The target is a winged helix-turn-helix transcriptional regulator from a Patescibacteria bacterium, shown here perhaps as only one domain: MSKNTPKKIVEKVSAVLRNRNTYHLGLVQAKAYRMLKQQTTEALIHLDISTIEWAFLGLLYERPKAVRASVVAEDLGVEAPFVTLIIKKLKKRSLIELKEDAHDSRVKLLCLTSKGKQFVQSTEIHVREVMRPLVQGIDLSDLATYIAVLEQIIQNVQKRAVLDEK
The binder is a nanobody, a single antibody domain of 118 residues, and its starting sequence is: QVQLQESGGGLVQPGGSLRLSCAASGSIASASYVGWYRQVPGKERELVATILKGGKAGFADSARGRFTISRGNAKNTVYLQMNNLKPEDTAVYYCWSLNLHSDDDGTWGQGTQVTVSS

Backbone model:
Amino acid sequence: MSKNTPKKIVEKVSAVLRNRNTYHLGLVQAKAYRMLKQQTTEALIHLDISTIEWAFLGLLYERPKAVRASVVAEDLGVEAPFVTLIIKKLKKRSLIELKEDAHDSRVKLLCLTSKGKQFVQSTEIHVREVMRPLVQGIDLSDLATYIAVLEQIIQNVQKRAVLDEK
Amino acid sequence: QVQLQESGGGLVQPGGSLRLSCAASGSIASASYVGWYRQVPGKERELVATILKGGKAGFADSARGRFTISRGNAKNTVYLQMNNLKPEDTAVYYCWSLNLHSDDDGTWGQGTQVTVSS
Repeated sequence: MSKNTPKKIVEKVSAVLRNRNTYHLGLVQAKAYRMLKQQTTEALIHLDISTIEWAFLGLLYERPKAVRASVVAEDLGVEAPFVTLIIKKLKKRSLIELKEDAHDSRVKLLCLTSKGKQFVQSTEIHVREVMRPLVQGIDLSDLATYIAVLEQIIQNVQKRAVLDEK
Repeated sequence: QVQLQESGGGLVQPGGSLRLSCAASGSIASASYVGWYRQVPGKERELVATILKGGKAGFADSARGRFTISRGNAKNTVYLQMNNLKPEDTAVYYCWSLNLHSDDDGTWGQGTQVTVSS
């Protein structure tokens, strides 16, 4: 993409979409994702924590109550065996713990330890400093629209998957 | 277990400056993070500033641009320089450290009161 004004970028994308050239949109999304992931990976390099493990901890931090592993797997968009590996690593580092559900002691819930909460708070500050210049010049309304579009795409994929299971 | 003790708090007018000091009973050079939290009565402690092993500093939005954090020459001190103080900076300030590669919880100091009165 050229470094033109946002209006010119939208005009180019609109022309591509009218011509039904879907591969161009997919390449832009994949490139942006890989570049943002690389920046976050570099911010975390000295903490021996991967970007998906960071996201896992962030999801737990945002939730005031302990949650099922299946909820975290769904929120991350990953398979249950992979979540099990993440849990094992983060437990070994004392960043998370398991608790019993108040209504069913056979149910195990995930939450951050005190160490895990402090780690998330400290690390978020450093990651934010890396991310701040990457969104410079983008209005909050445009970022909100971007997130809303991604959420709609996720919903459309989920709706299609339900229809295909029949 | 390392013990942390804060000093340098006090009463200051808006726009003023204070320098908080934290003395550790032993080395904190291996800590993953050292830094400062603060607490206003009736609220939870909030992170103000951290310094990562290796020297990178990070600041909460409320502190960014006004505060600086540094380690002392000895391996057992941390300083918070607070400039352009505002009444909303009034709180008890706690020195804090976290070692990611230890099973121990984070370590807290006793706190030092900072009061910014108009």

Residues are numbered straight along each chain, not by an antibody scheme. Every structure here is a computed model, and whether a change strengthens or weakens binding is likewise a computer's prediction that no experiment has confirmed.

The site lies mostly on the target's helices. Leu47, Phe119 and Ile125 offer greasy surface; Gln118, Ser122, Thr123 and His126 offer polar groups; Lys92, Arg93, Lys115, Arg128 and Arg132 bring positive charge, with Glu129 among them. Asp48 and Ser94 sit in loops. In the starting model, the binder's first loop places Tyr33 over Leu47, Phe119, Ser122 and Thr123. Its second loop, around Thr50 to Gly58, faces Ser122 and His126. Its third loop, from Trp96 onward, runs along Gln118, Lys115, Phe119 and Arg93. From the framework, Tyr37 and Leu47 meet Gln121, while Asp61 and Arg64 pair with Arg132 and Glu129.

Is the interaction with the target likely to be reinforced by L52Y/L100N/S102A/G106D? No, it is likely undermined: the prediction is plainly worse, and the starting design remains the running best. In the third loop, Leu100 packs against the target's Leu47, Arg93, Leu95 and Phe119, and its backbone hydrogen-bonds to Lys115. Asn100 gives that up for side-chain hydrogen bonds to Arg93 and to the backbone of Leu47. Ala102 rests on Arg93 but lacks the backbone hydrogen bond that Ser102 makes to Lys115. The other two changes add contacts: Tyr52 bonds to the backbones of Ala43 and His46 and packs on His46, Leu47 and His126, where Leu52 meets only His126, and Asp106 bonds to Gln118, which Gly106 only grazes. One possible reason for the loss is that a polar amide at 100 suits this greasy patch poorly, though four changes made together cannot be separated.

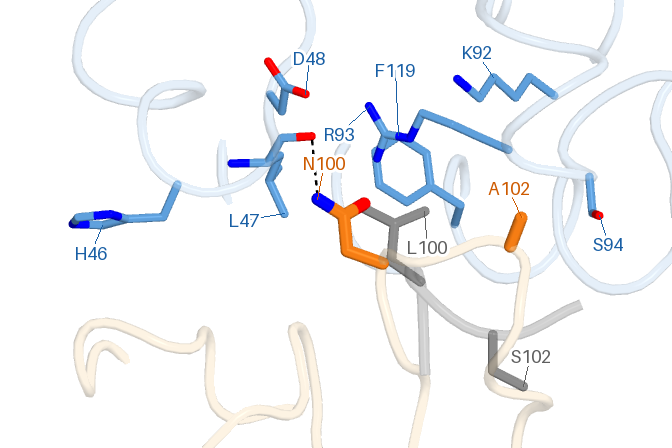
Close-up of L100N and S102A, with the old side chains in gray, the new ones in orange and the target's His46, Leu47, Asp48, Lys92, Arg93, Ser94 and Phe119 in blue. In every panel, a dashed line is a polar contact in that particular model; the text follows the consensus of the predictions, so the two can differ.

Should W96A be considered a gain-of-binding variant? No, it is predicted to lose binding, and the running best is unchanged. Trp96 opens the third loop, where it packs on the target's Gln118 and Ser122 and hydrogen-bonds to Gln118. Ala96 has no lasting contact with the target. Nearby, Tyr33 drops its packing on Leu47 and swaps its bond to Thr123 for one to the backbone of Gln118, and Tyr37 loses its bond to Gln121. As this is a single change, the loss belongs to it, probably because alanine has neither the broad aromatic surface nor the polar group of tryptophan.

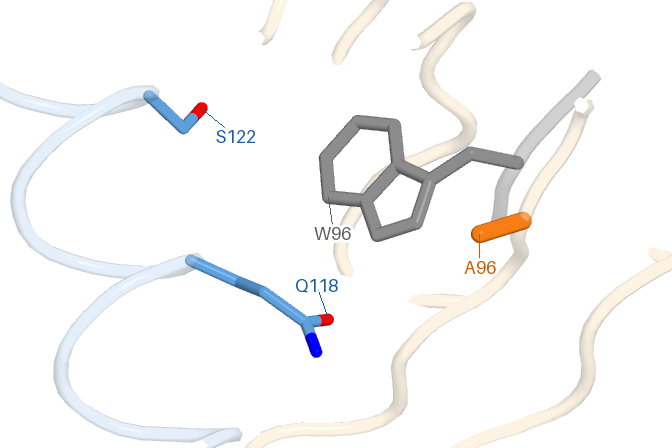
Close-up of W96A beside the target's Gln118 and Ser122.

Tell me plainly whether G58A helps or harms the binder's binding. It helps, according to the prediction, and the variant becomes the running best. Position 58 is at the end of the second loop. Gly58 only brushes the target's Ile125, while Ala58 packs on both Ile125 and His126. Tyr33 also gains a hydrogen bond to the backbone of Thr123. The likely reason is that one added methyl group gives the greasy side of Ile125 something to rest against.

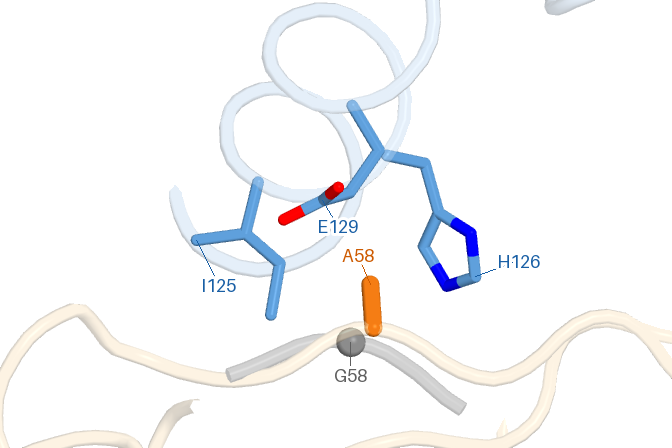
Close-up of G58A beside the target's Ile125, His126 and Glu129.

Is the interaction with the target likely to be reinforced by L52F/A57K/A58K/L98V on this new background? No, it is likely undermined, and by a large margin, so the running best stands. Before the change, Leu52 packs on the target's Leu47 and His126, Ala57 lightly touches His126, Ala58 packs on Ile125 and His126, and Leu98 packs on Lys115 and Phe119. For the variant, the model offers no placement reliable enough to read contacts from, so they cannot explain the result. A long, charged lysine replacing the small Ala58 against Ile125 is one plausible culprit, but nothing here isolates it from the other three changes.

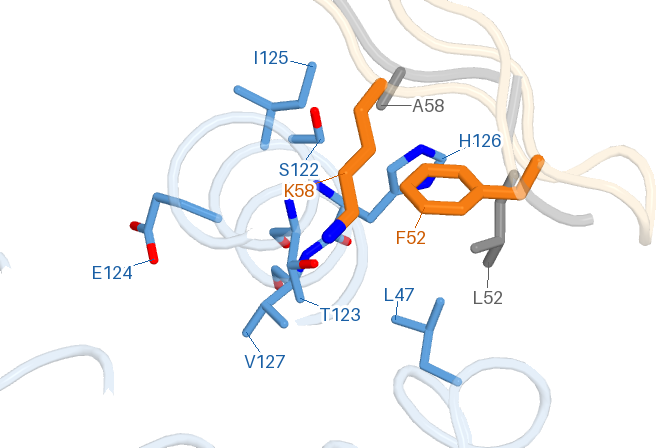
Close-up of A58K and L52F, the variant laid onto the earlier design's pose, with the target's Leu47, Ser122, Thr123, Glu124, Ile125, His126 and Val127.

Should Y33E/A57G/L100V/D103T be considered a gain-of-binding variant? No, predicted binding is about neutral, and the changes are not carried forward. Tyr33 packs on the target's Leu47, Phe119, Ser122, Thr123 and His126 and hydrogen-bonds to Thr123, both side chain and backbone. Glu33 trades all of that for hydrogen bonds to Ser122 and His126. Val100 still packs on Phe119, no longer on Leu47 or Leu95, and its backbone bonds to Arg93. Gly57 touches His126 as lightly as Ala57 does, and Thr103 gains a backbone hydrogen bond to Ser94, which Asp103 merely grazes. The new polar contacts may offset the lost greasy ones, but the four changes can only be judged as a set.

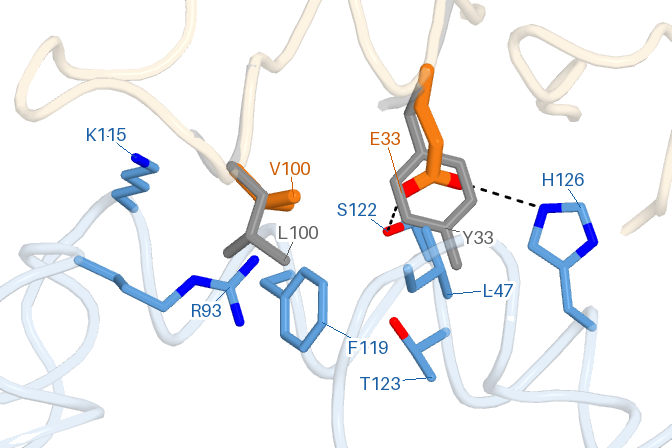
Close-up of Y33E and L100V beside the target's Leu47, Arg93, Lys115, Phe119, Ser122, Thr123 and His126.

Tell me plainly whether Y33F/D103S helps or harms the binder's binding. It helps, the model predicts, and the pair joins the running best. Phe33 keeps the packing of Tyr33 on the target's Leu47, Phe119, Ser122, Thr123 and His126 but loses both hydrogen bonds to Thr123. Ser103 lightly touches Ser94, as Asp103 does, and Lys115 as well. Elsewhere contacts are lost: Leu52 leaves Leu47, Leu98 leaves Lys115, and the backbone of Asn99 no longer bonds to Lys115. The tally of contacts therefore does not explain the gain. Phenylalanine, being less polar than tyrosine, may simply be more at ease against Leu47 and Phe119, but the share due to D103S is unknown.

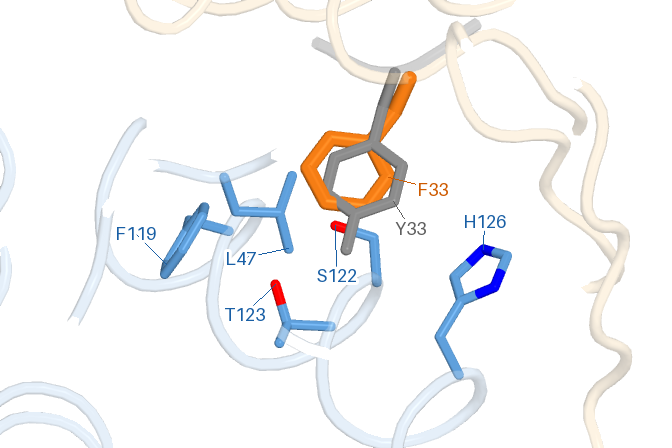
Close-up of Y33F beside the target's Leu47, Phe119, Ser122, Thr123 and His126.

Is the interaction with the target likely to be reinforced by T50S/L52A/L100V/S102T? Yes, it is likely reinforced, and this variant becomes the running best. Ser50 hydrogen-bonds to the target's Ser122 and His126, where Thr50 packs on the first and bonds to the second. Ala52 only skims His126, on which Leu52 packs. Val100 still packs on Leu47 and Phe119 but loses the backbone bond of Leu100 to Lys115, while Thr102 keeps the one Ser102 makes. Around them, Leu98 packs on Lys115 again, the backbone of Asn99 bonds to it, and the side chain of His101 bonds to the backbone of His46; Asp61 lets go of Arg132. The regained third-loop contacts may account for the gain, though no single change can claim it.

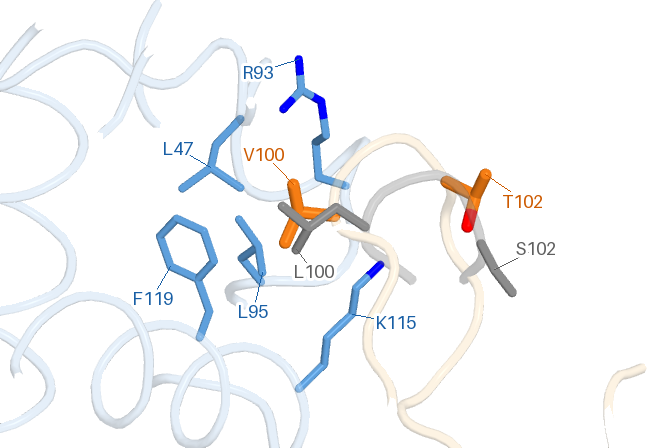
Close-up of L100V and S102T beside the target's Leu47, Arg93, Leu95, Lys115 and Phe119.

Should K56F be considered a gain-of-binding variant? No, binding is predicted to be neutral, and the running best keeps Lys56. This second-loop residue lies at the edge of the interface. Lys56 and Phe56 alike only graze the target's His126, so swapping a charged chain for an aromatic one probably matters little because neither is truly engaged.

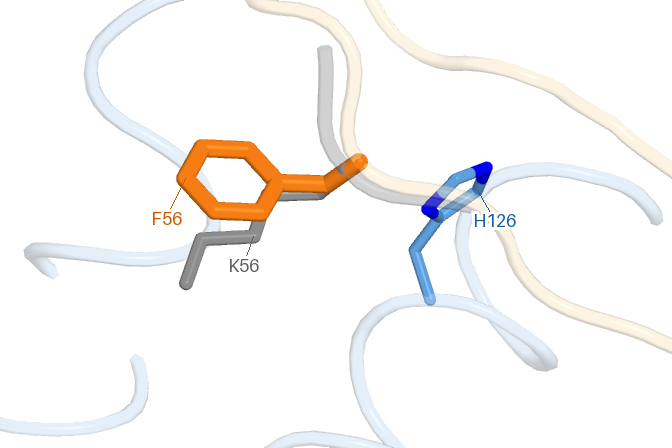
Close-up of K56F beside the target's His126.

Tell me plainly whether S50T/G54D/N99D/G106S helps or harms the binder's binding. Neither, really: the prediction hardly moves, and the running best stays as it is. Thr50 packs on the target's Ser122 and keeps the hydrogen bond to His126, giving up the one Ser50 makes to Ser122. Asp54 just reaches His46, which Gly54 does not. Asp99 holds the same backbone bond to Lys115 as Asn99, and Ser106 bonds to Gln118, which Gly106 only touches. Val100 also packs on Leu95. Serine and threonine both carry a hydroxyl, which may be why position 50 accepts either, though opposing effects within the set could also cancel.

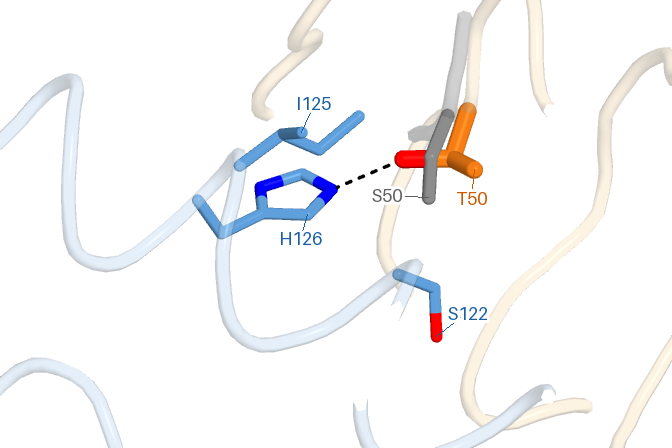
Close-up of S50T beside the target's Ser122, Ile125 and His126.

Is the interaction with the target likely to be reinforced by F59Y? No, it is likely left as is, and the change is not kept. Phe59, at the end of the second loop, lightly touches the target's Ile125; Tyr59 does the same and also grazes Glu129. The added hydroxyl makes no hydrogen bond in the model, which fits the flat result.

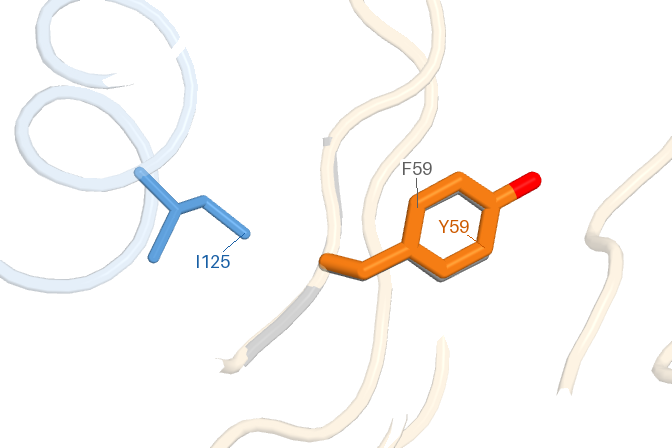
Close-up of F59Y beside the target's Ile125.

Should F59L/L98F/V100D/H101Q be considered a gain-of-binding variant? No, it is predicted to lose binding, and the running best holds. Val100 packs on the target's Leu47 and Phe119; Asp100 drops both and forms a salt bridge with Arg93. His101 packs on Leu47 and bonds to the backbone of His46, whereas Gln101 holds nothing steadily. Phe98 keeps the packing of Leu98 on Lys115 and Phe119 but not on Gln118, and Leu59 stays marginal. Backbone bonds from Ser103 to Ser94 and from Asp104 to Lys115 also disappear, while Asp61 moves its salt bridge from Arg128 to Arg132 and Ala52 packs on His126. A charged group facing greasy Leu47 and Phe119 may cost more than its new salt bridge returns, but the four changes remain entangled.

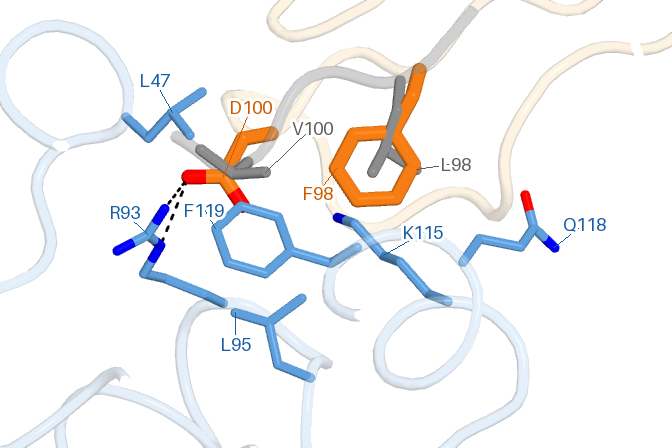
Close-up of V100D and L98F beside the target's Leu47, Arg93, Leu95, Lys115, Gln118 and Phe119.

Tell me plainly whether F33H/F59G/L98F/N99F helps or harms the binder's binding. It harms, with a large predicted loss, and nothing is carried forward. Phe33 packs on the target's Leu47, Phe119, Ser122, Thr123 and His126. His33 keeps only Ser122 and Thr123, adding hydrogen bonds to both. Phe98 again loses Gln118, Phe99 keeps the backbone bond to Lys115, and Gly59 still only brushes Ile125 and Glu129. His101 turns from Leu47 and the backbone of His46 to pack on Asp48, while Ala52 gains packing on His126 and Asp61 a salt bridge with Arg132. The more polar histidine giving up Leu47 and Phe119 is a likely contributor, not a proven one, among four changes.

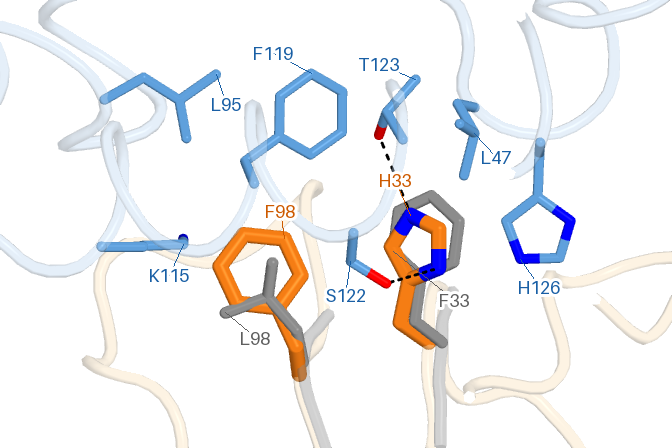
Close-up of F33H and L98F beside the target's Leu47, Leu95, Lys115, Phe119, Ser122, Thr123 and His126.

Is the interaction with the target likely to be reinforced by G54D? No, it is likely left as is, and the running best retains Gly54. Neither residue, in the middle of the second loop, makes a lasting contact with the target. That absence is probably the whole explanation: the new negative charge has no close partner.

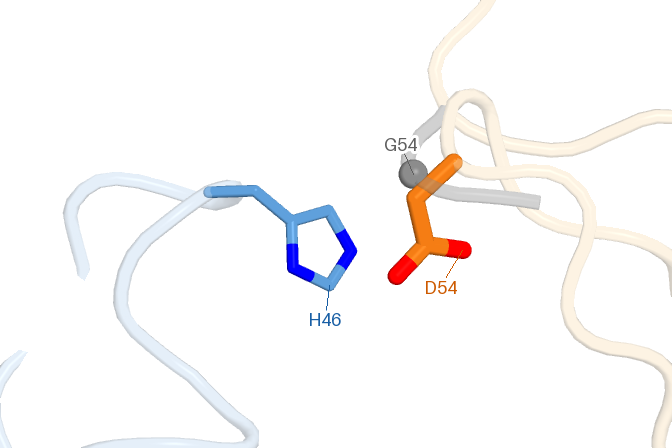
Close-up of G54D beside the target's His46.

Should A58L/L98Y be considered a gain-of-binding variant? No, it is predicted to lose binding heavily, and the running best stands. Ala58 packs on the target's Ile125 and His126, and Leu98 on Lys115, Gln118 and Phe119. The variant's modelled position is too uncertain to show what replaces these contacts. Both new side chains are larger, so crowding is a fair guess, but which change does the damage remains open.

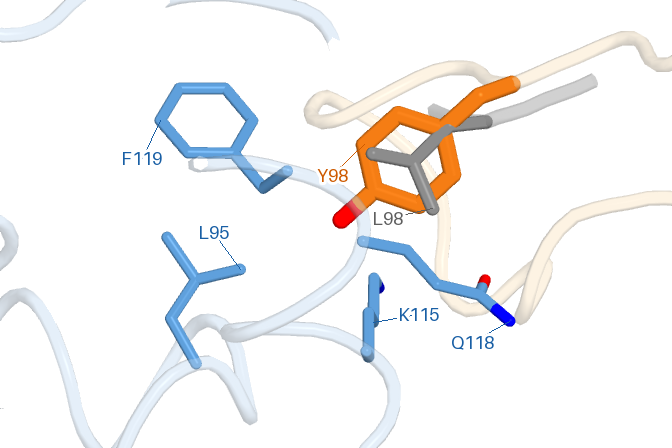
Close-up of L98Y beside the target's Leu95, Lys115, Gln118 and Phe119.

Tell me plainly whether F59W/H101W helps or harms the binder's binding. Neither, really, by the prediction, and the running best is not replaced. Trp59 lightly touches the target's Ile125 and Glu129, much as Phe59 touches Ile125. His101 packs on Leu47 and bonds to the backbone of His46; Trp101 loses that bond but packs on Leu47, Asp48 and Arg93. Val100 leaves Leu47 and gains a backbone bond to Lys115, and Asp105 bonds to Ser114 and Gln118, while the backbone bonds of Ser103 and Asp104 are lost. Gains and losses seem to balance, with the broad tryptophan surface perhaps making up for the missing bond.

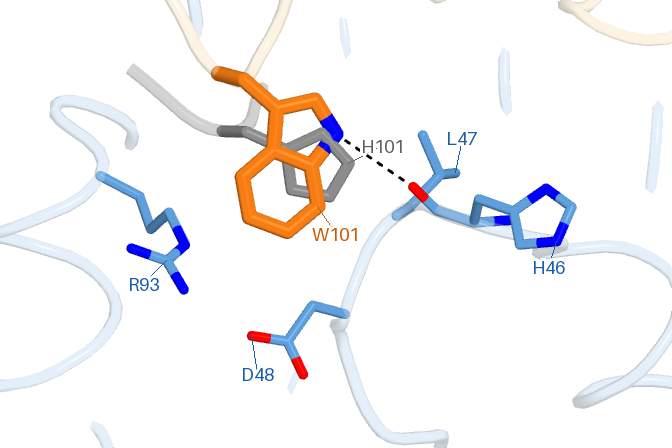
Close-up of H101W beside the target's His46, Leu47, Asp48 and Arg93.

The overall best is therefore the design that took up T50S/L52A/L100V/S102T on top of G58A and Y33F/D103S. It is predicted to bind far better than the start, and its sequence is: QVQLQESGGGLVQPGGSLRLSCAASGSIASASFVGWYRQVPGKERELVASIAKGGKAAFADSARGRFTISRGNAKNTVYLQMNNLKPEDTAVYYCWSLNVHTSDDGTWGQGTQVTVSS

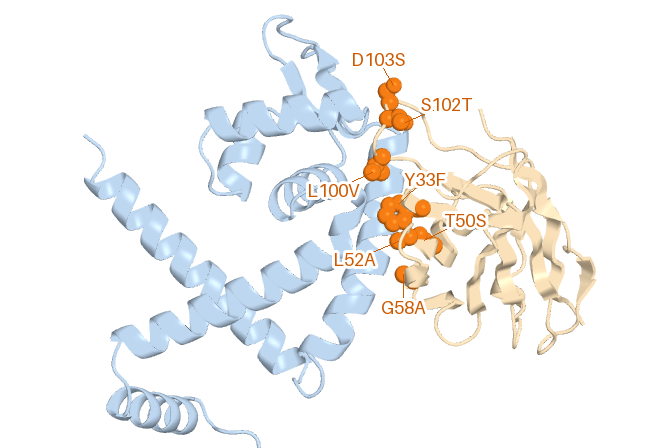
The whole final complex, target in pale blue and binder in pale orange, with the side chains that differ from the start as orange spheres.

What, then, does this target want from a binder? The predictions favor a tryptophan at 96, against Gln118 and Ser122; that is the clearest requirement, since removing it alone costs binding. They also clearly favor alanine over glycine at 58, beside Ile125 and His126. Larger residues there, lysine and leucine, appear only in sets that fail badly, so staying small looks prudent.

Other lessons are softer, because the changes came in groups. Phenylalanine at 33 suits the patch around Leu47 and Phe119; glutamate in place of the earlier tyrosine came out neutral within its set, and histidine sits in a poor one. At 100, a greasy valine or leucine looks safer than asparagine or aspartate. Leucine at 98 is best left alone, as valine, phenylalanine and tyrosine all occur only in losing sets. Position 50 takes serine or threonine, near Ser122 and His126. Position 52 does well with a small alanine, while tyrosine and phenylalanine appear only in losing sets. At 101, histidine or tryptophan can cover Leu47. Around 99 and 102 to 104, the loop's backbone does much of the work, reaching Lys115 and Ser94.

Positions 54 and 56 offer little to gain, and at 59 a tyrosine changes nothing. The framework's Asp61 and Arg64, paired with Arg128 and Glu129 in the final model, were never varied, so their worth is untested. Above all, the predictions advise against stripping away the tryptophan, crowding position 58, or trading greasy contact with Leu47 and Phe119 for polar groups without good reason.